# Shaping a nanobody against a DUF4376 protein

The target is a protein containing DUF4376, a domain of unknown function. Its binding site combines a helical face with a neighbouring strand and loops.

Target sequence: MKYFIDKNDNNQIYAYEDEVSDEQIKTGLTPISEEEFNSLINPPKSEEELLNEAKELKINEINTKKENILNGGFSFKGKIYQSSNEDQLRINGAVTNALVNPNLIPYIDWIALDNSTTRFSVDEFKLFASSMAYFVQETIFKASALKEKARNAQSKEELDLIVWESEK

Starting nanobody (VHH) sequence: QLQLVESGGGLVQPGGSLRLSCEASGFPFVIYILGWYRQAPGKQRELVAFIEGLDWAKYADSVKGRFTISRDNAKNTVYLQMNSLRPEDTAIYYCAARPPGVGFSDSYWGKGTPVTVSS

This is the structural model for those sequences.
């Protein structure tokens, strides 16, 4: 393969089979190496492009950690309770029923992650549901704050300091 | 803005009592897990007690039976009643608050109130 660049036509690049005669090659072309030709068709990434890729990887890592935390259960009075979207809906449904029927619901039984049953009073279940809601809110807002730090980072060193668990 | 302001520290003789207070603002007080930590000179900060919900509390073994954590939701205040004080209880006492499901490393901290137990 013979490689050329046309500096007079927006640096258009050309590749010819070795069998092609000089008369068949477009005039006014500058010969280039195979290495130079490959760099022009697949340019190396800039430092800015590499930093932006590192930012996207950090953001994806934060989002994955967020989802793992949201689905990993939440603690209430020494027990861990399931906290998936479906579990959140069931908790909200149970508290809504207790609010709509305030004198018909004497207690609410709930199964913890370890399969034990907790019997809540209605007032304690409202606190339980509120605790779940704040757990979700705080998790989402922490992820948002860490992603904003990642978007504003000026170096890979800054990105590497962004961790979910803050040091004391 | 979340704030925790400790008070009630001081100098007390061995066997004496103190009541620490921590007035809180800027967060849903009844939902948050509230606690007391202490740090003696040259030592790491250690748990003393925490309270979750209305009355669910846990204590460090070194203070069980002598200290009582409580809360007043109407005043947004958490208390530490310290009885039968010993020289080894000498430390700066910090109020801490954290939302449910957040680890202790992400707690909000007060500035601390010093307690000295000495003859």
């Amino acid at each position: 393969m013979k490689y050329f660049i046309d500096k007079n036509d927006n640096n258009q690049i050309y590749a010819y089979e070795d069998e092609v005669s000089d008369e068949q090659i477009k005039t006014g072309l500058t010969p280039i190496s195979e290495e130079e030709f490959n760099s022009l068709i697949n340019p190396p990434k800039s430092e800015e492009e590499l930093l932006n890729e590192a930012k996207e990887l950090k953001i994806n890592e934060i989002n994955t950690k967020k989802e793992n935390i949201l689905n990993g259960g939440f603690s209430f009075k020494g027990k861990i309770y399931q906290s998936s979207n479906e579990d959140q809906l069931r908790i909200n449904g149970a508290v809504t029923n207790a609010l709509v029927n305030p004198n018909l619901i004497p207690y609410i039984d709930w199964i913890a992650l370890d399969n034990s049953t907790t019997r809540f009073s209605v007032d304690e279940f409202k606190l339980f549901a509120s605790s779940m809601a704040y757990f979700v809110q705080e998790t989402i807002f922490k992820a948002s704050a860490l992603k904003e730090k990642a978007r504003n980072a000026q170096s890979k060193e800054e990105l590497d300091l962004i961790v979910w668990e803050s040091e004391k | 803005q979340l704030q925790l302001v400790e008070s009630g520290g001081g100098l007390v003789q061995p066997g004496g009592s103190l009541r620490l207070s921590c007035e809180a603002s800027g967060f849903p007080f009844v939902i948050y897990i509230l606690g007391w930590y202490r740090q003696a000179p040259g030592k790491q900060r250690e748990l003393v007690a925490f309270i979750e919900g209305l009355d669910w509390a846990k204590y460090a073994d070194s203070v069980k039976g002598r200290f009582t954590i409580s809360r007043d939701n109407a005043k947004n205040t958490v208390y530490l009643q310290m009885n039968s004080l010993r020289p080894e209880d000498t430390a700066i006492y910090y109020c801490a608050a954290r939302p449910p499901g957040v680890g202790f490393s992400d707690s909000y901290w007060g500035k601390g109130t010093p307690v000295t137990v000495s003859s």

The target's helical face carries L127, S130, S131 and Y134, flanked by charged E124, E138 and K142. F74 to F76 form the strand, while K77, G78 and K168 lie in loops. Numbering is sequential along each chain, not by an antibody scheme.

All structures and binding outcomes here are computed predictions, and none comes from an assay. Each candidate makes two replacements in the binder and is compared with the template, the best design so far.

## CDR1 and its neighbours at the helical face

What do I31->Y and F104->Y do to the starting nanobody? I31, in CDR1, rests against target S130 and Y134, while F104, in CDR3, grazes target K168.

Result: Predicted binding is weaker. No reliable pose emerges, though tyrosine may fit the helix less well than isoleucine.

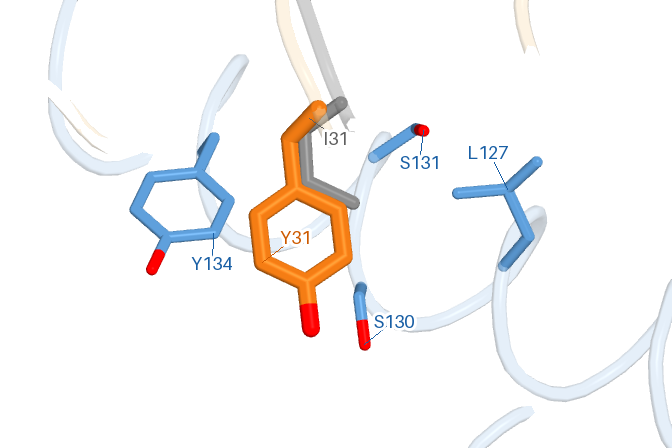
I31->Y, with the old side chain gray, the new one orange, and target L127, S130, S131 and Y134 blue. These views use one predicted model apiece and draw its polar contacts as dashes; the discussion ignores those that don't recur across predictions.

What about I31->N with G53->L? This changes the same contact with target S130 and Y134, plus a CDR2 glycine that skims target K77 and L127.

Result: The pair is predicted to impair binding. Its placement is uncertain, but polar asparagine could sacrifice hydrophobic packing, and leucine could crowd CDR2.

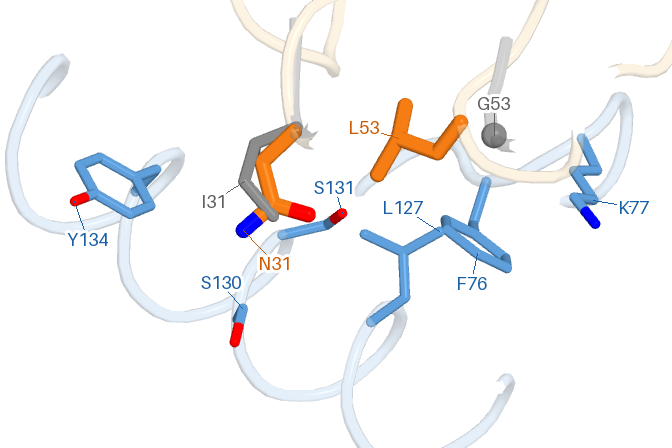
I31->N and G53->L, overlaid on the template's pose, near target K77, L127, S130 and Y134.

How does I31->Y fare alongside E52->D? While I31 meets the helix, E52 in CDR2 lies against target F76 and K77 and hydrogen-bonds to the K77 backbone.

Result: This candidate underperforms in silico, with no dependable pose. Aspartate keeps the charge but may be too short for the hydrogen bond, and Y31 remains a suspect.

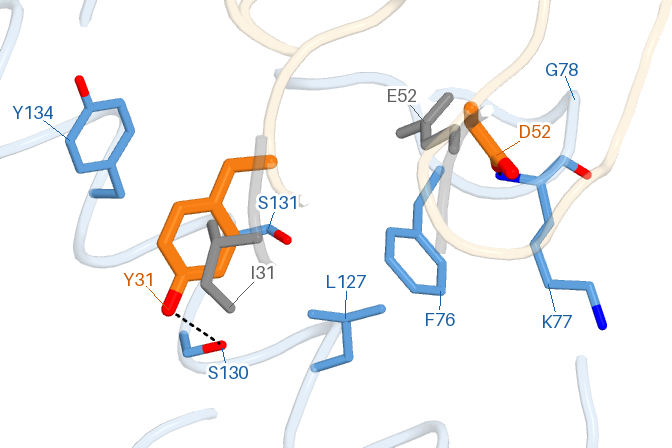
I31->Y and E52->D beside target F76, K77, S130 and Y134.

What follows from P28->I and F104->E? P28 in CDR1 sits against target Y134, and F104 only brushes target K168.

Result: Predicted binding is about the same, and the template stays. Neither new residue holds a steady contact, but binder P100 now meets target Y134 and binder V102 meets target E138, perhaps offsetting the loss.

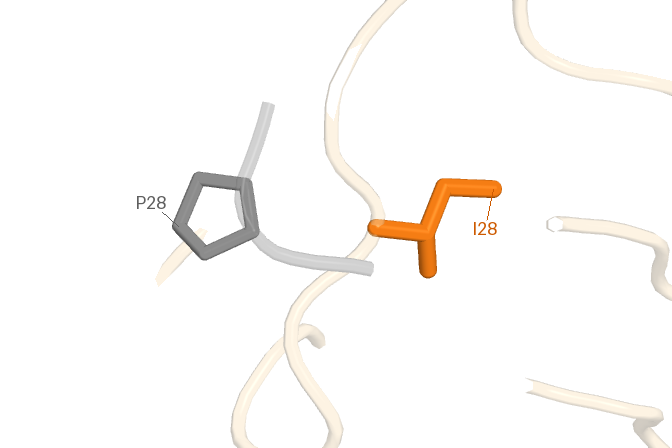
P28->I, with the template overlaid on the new pose and no target residue close enough to draw.

What happens with V30->L and V102->R? V30 in CDR1 just reaches target L127, and V102 in CDR3 has no consistent partner.

Result: Predicted binding is stronger, and this becomes the template. L30 settles against target L127, while R102 forms a salt bridge with target E138 and leans on target K142. Binder P100 also gains target Y134. Longer side chains plausibly close gaps, though neither replacement can take the credit alone.

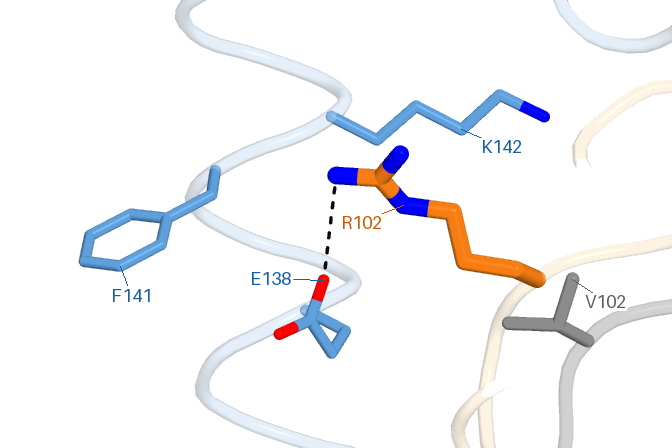
V102->R beside target E138, F141 and K142.

## Around target Y134, E138 and K77

How does this template respond to P28->M and D55->E? P28 contacts target Y134, and D55 in CDR2 lightly touches target K77.

Result: The predicted effect is strongly negative, and the pose is unresolved. Losing proline's rigidity may matter, but the candidate with isoleucine here held level, so the cause is unclear.

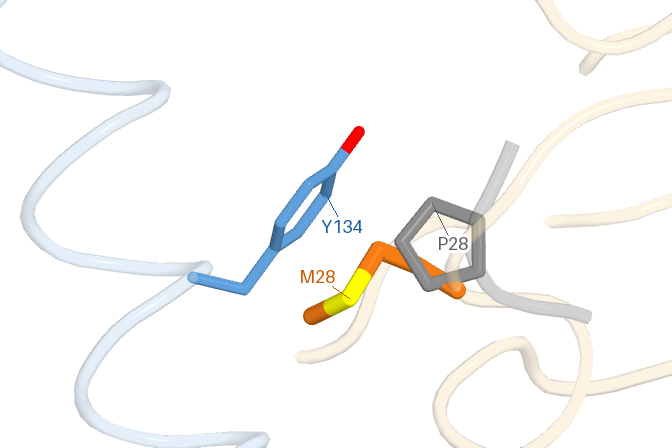
P28->M next to target Y134.

What comes of W56->D with P99->R? W56 in CDR2 covers target K77 and G78, and P99 in CDR3 rests on target E138.

Result: Predicted binding is far weaker. There is no trustworthy pose, but aspartate probably cannot replace tryptophan's broad packing surface, even beside a lysine.

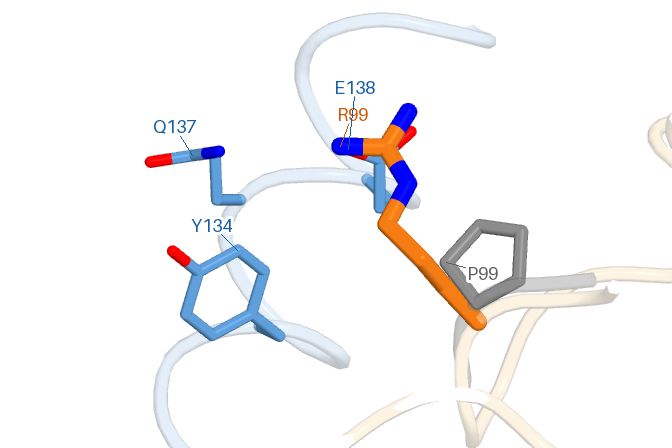
P99->R, overlaid on the template's pose, with target Y134, Q137 and E138.

And if W56->D comes with P99->G? The same contacts with target K77, G78 and E138 are involved.

Result: This too is predicted to weaken binding greatly, leaving the placement uncertain. Similar outcomes with large and tiny residues at position 99 point toward W56->D, although both candidates also lose the proline.

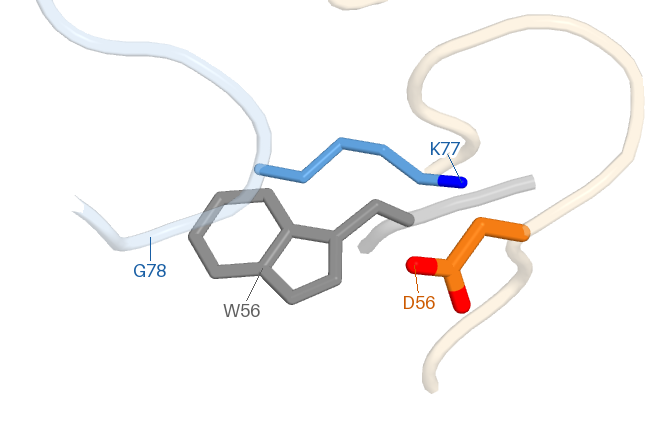
W56->D beside target K77 and G78.

What do P28->M and Y32->R do together in CDR1? P28 lies on target Y134, while Y32 makes glancing contact with target E138.

Result: The candidate underperforms by a wide margin in silico. No reliable pose explains why, but removing both rings may disturb the loop's fit to the helix.

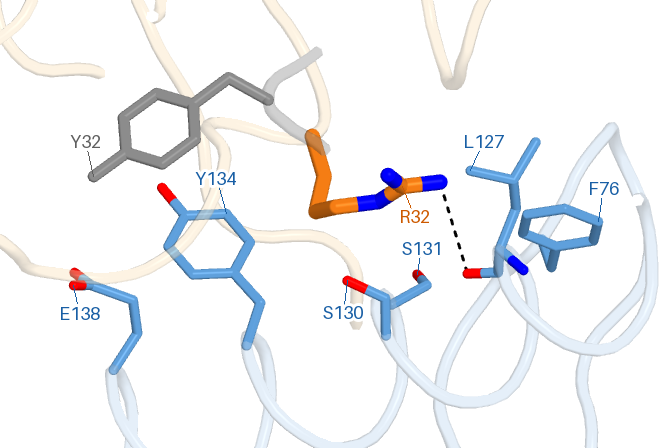
Y32->R among target F76, L127, S131, Y134 and E138.

What is the effect of Y32->F with D106->G? Y32 skims target E138, and D106 in CDR3 forms a salt bridge with target K142.

Result: The pair is predicted to improve binding and is carried forward. The pose shifts, with F32 against target Y134 and G106 lacking a steady partner. Binder L54 gains target E124, and binder G101 and R102 hydrogen-bond to the target backbone at S75 and G72, respectively. Target E138 loses its contact with binder P99 and its salt bridge with R102. Removing the tyrosine hydroxyl may favor aromatic packing, or glycine may let CDR3 rearrange.

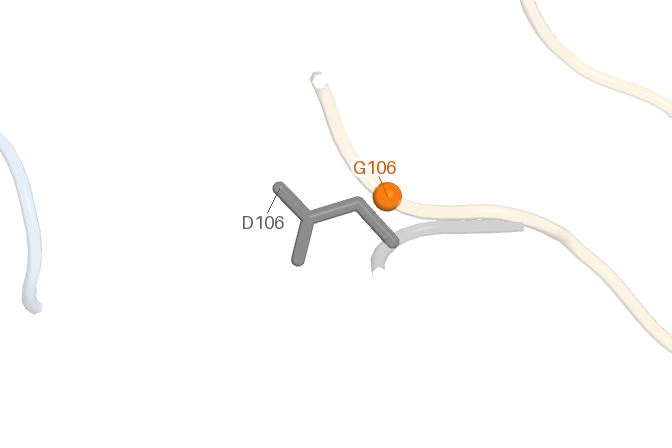
D106->G, with the preceding design overlaid on the new pose and no target residue close enough to draw.

## CDR2 at the end of the strand

Where do E52->I and W56->D lead? These residues span target F76, K77 and G78, with E52 hydrogen-bonded to the K77 backbone.

Result: Predicted binding is much weaker. The new contacts cannot be assigned, but isoleucine's side chain cannot make that bond, and losing tryptophan likely adds to the cost.

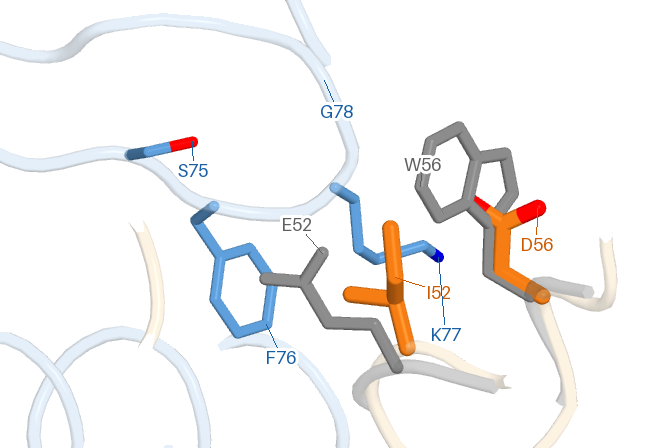
E52->I and W56->D, overlaid on the template's pose, along target S75 to G78.

What about a pair of tyrosines, L30->Y and E52->Y? L30 sits against target L127, and E52 engages target F76 and K77.

Result: They are predicted to impair binding severely, and no clear pose emerges. The rings may be too bulky for spaces that suit leucine and glutamate.

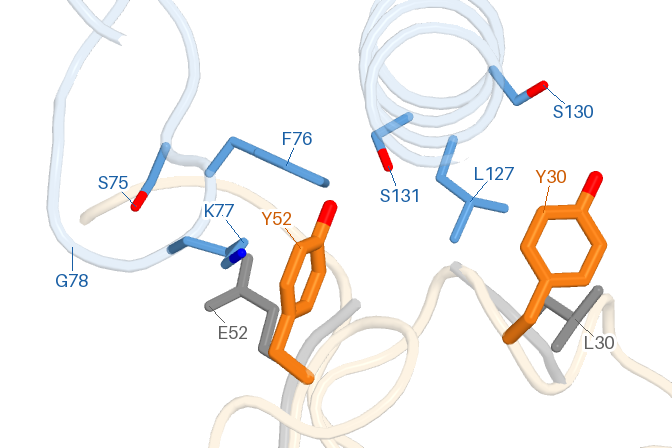
L30->Y and E52->Y, overlaid on the template's pose, near target F76, K77 and L127.

## CDR3 beside target K168

How do S105->D and G106->D fare? Neither CDR3 residue has a lasting target contact in the template, and the second replacement restores the starting aspartate.

Result: The predicted effect is positive, making this the new template. Both aspartates graze target K168, which hydrogen-bonds to the backbone of binder S107. Binder P100 gains target F74. Binder G101 and R102 lose their bonds to the target backbone, and R102 sits near the like-charged target K142. Acidic residues may draw the loop toward K168. Since candidates improve both on removing and on restoring D106, its own contribution is unclear.

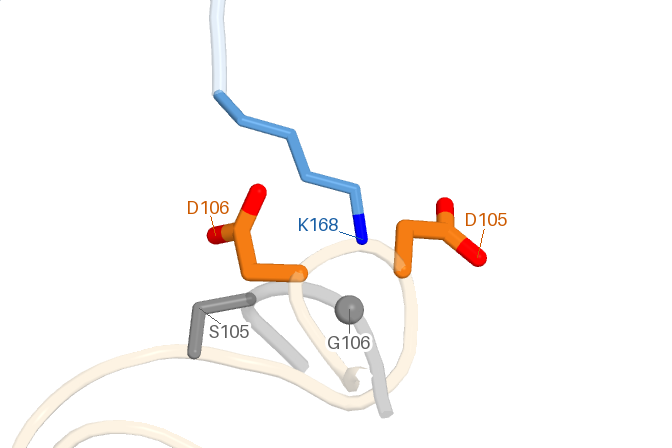
S105->D and G106->D beside target K168.

What changes with D105->Y and S107->K? D105 lightly contacts target K168, and the S107 backbone hydrogen-bonds to it.

Result: Predicted binding is weaker. Y105 brushes target T139 and K142, and K107 only grazes target K168, which loses both the hydrogen bond and its packing with binder Y108. Binder R102 regains its bond to target G72. A more positive loop plausibly repels K168.

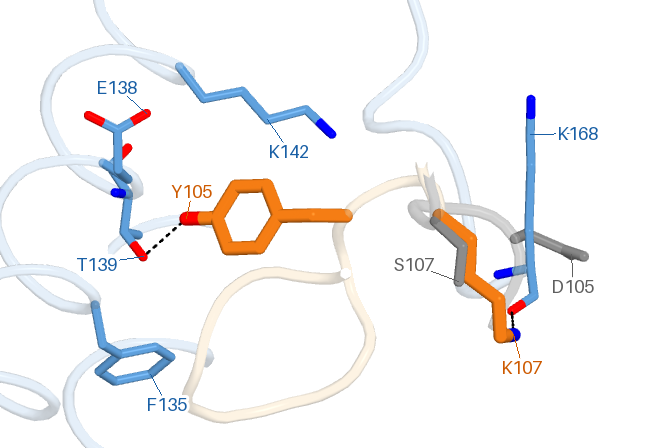
D105->Y and S107->K, with the template overlaid on the new pose, near target T139, K142 and K168.

## Between strand and helix

What do E52->T and P100->F bring? E52 holds target F76 and K77, while P100 in CDR3 nestles among target F74, S131 and Y134.

Result: The predicted effect is large and negative, with no reliable placement. Threonine may fall short of the target's K77 backbone, and phenylalanine may overfill proline's niche.

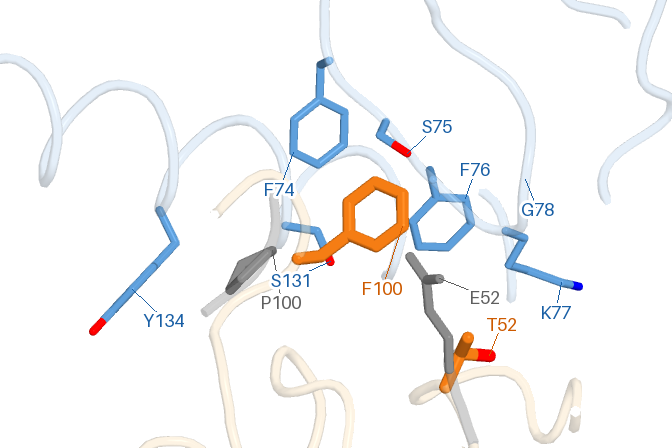
E52->T and P100->F, overlaid on the template's pose, with target F74, F76, K77, S131 and Y134.

How do F32->Y and L54->I compare with the template? F32 lies against target Y134, and L54 in CDR2 against target E124 and L127.

Result: Predicted binding is far weaker. Y32 keeps its packing and adds a hydrogen bond to target Y134, but I54 has no stable contact. Isoleucine branches closer to the backbone, which may spoil the fit, though its effect is not isolated.

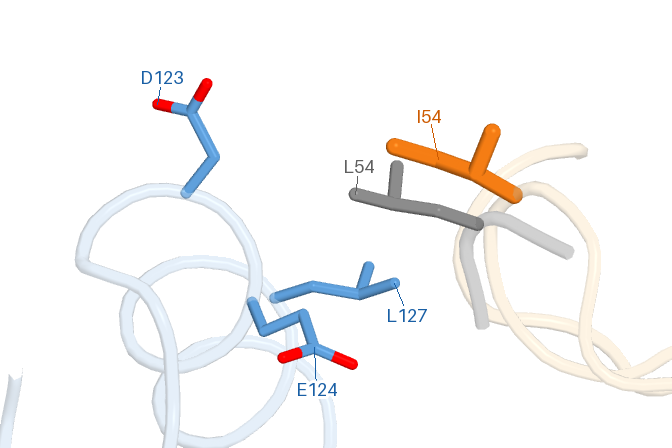
L54->I near target D123, E124 and L127.

What happens with F32->I and G53->K? F32 contacts target Y134, and G53 sits just within reach of target F76, K77, E124 and L127.

Result: The pair is predicted to weaken binding sharply. The pose is uncertain, but lysine probably lacks room, and isoleucine gives up an aromatic contact.

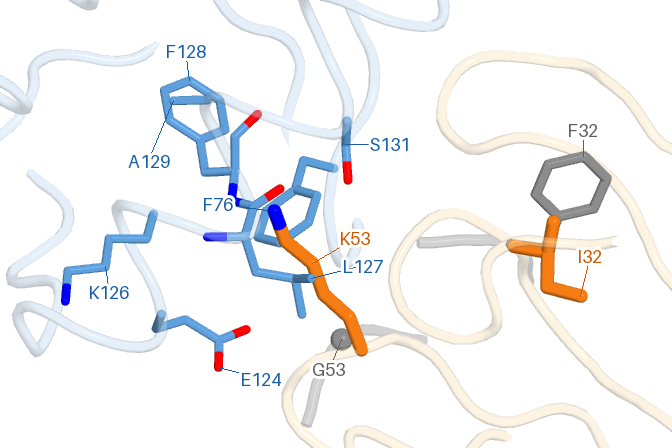
F32->I and G53->K, overlaid on the template's pose, near target F76, E124, L127 and S131.

## The whole interface

The best design is the template formed by S105->D and G106->D, which far outperforms the start in silico and has a confidently modelled interface. Its net replacements are V30->L, Y32->F, V102->R and S105->D.

Final sequence: QLQLVESGGGLVQPGGSLRLSCEASGFPFLIFILGWYRQAPGKQRELVAFIEGLDWAKYADSVKGRFTISRDNAKNTVYLQMNSLRPEDTAIYYCAARPPGRGFDDSYWGKGTPVTVSS

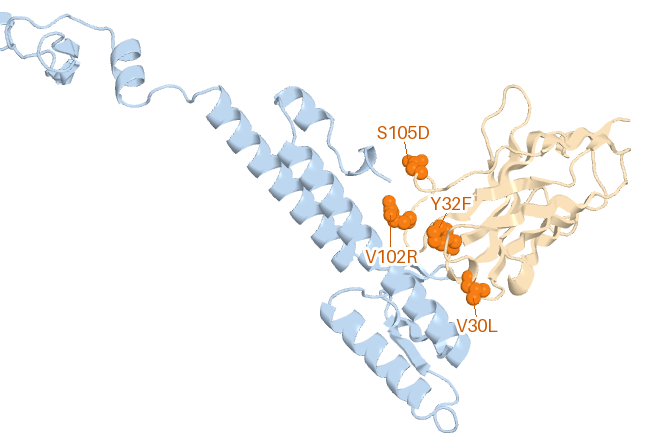
The final complex, with the target pale blue, the binder pale orange and side chains that differ from the start as orange spheres.

On the helical face, the predictions favor well-fitted hydrophobic side chains: binder P28, I31, F32 and P100 around target Y134, and leucines at binder positions 30 and 54 against target L127. At the strand's end they favor binder E52, long enough to reach the target's K77 backbone, and a broad W56 over target K77 and G78, with a small G53 nearby.

Near target K168, they favor an acidic stretch of CDR3, with the binder's S107 backbone and Y108 making the contacts. Individual salt bridges seem less important, since those to target E138 and K142 disappear as predicted binding improves.

Because replacements come in pairs, blame at any one position is an inference. Still, the predictions argue against replacing binder E52, putting aspartate at 56, enlarging G53 or P100, placing tyrosine or asparagine at 31, or adding positive charge beside target K168.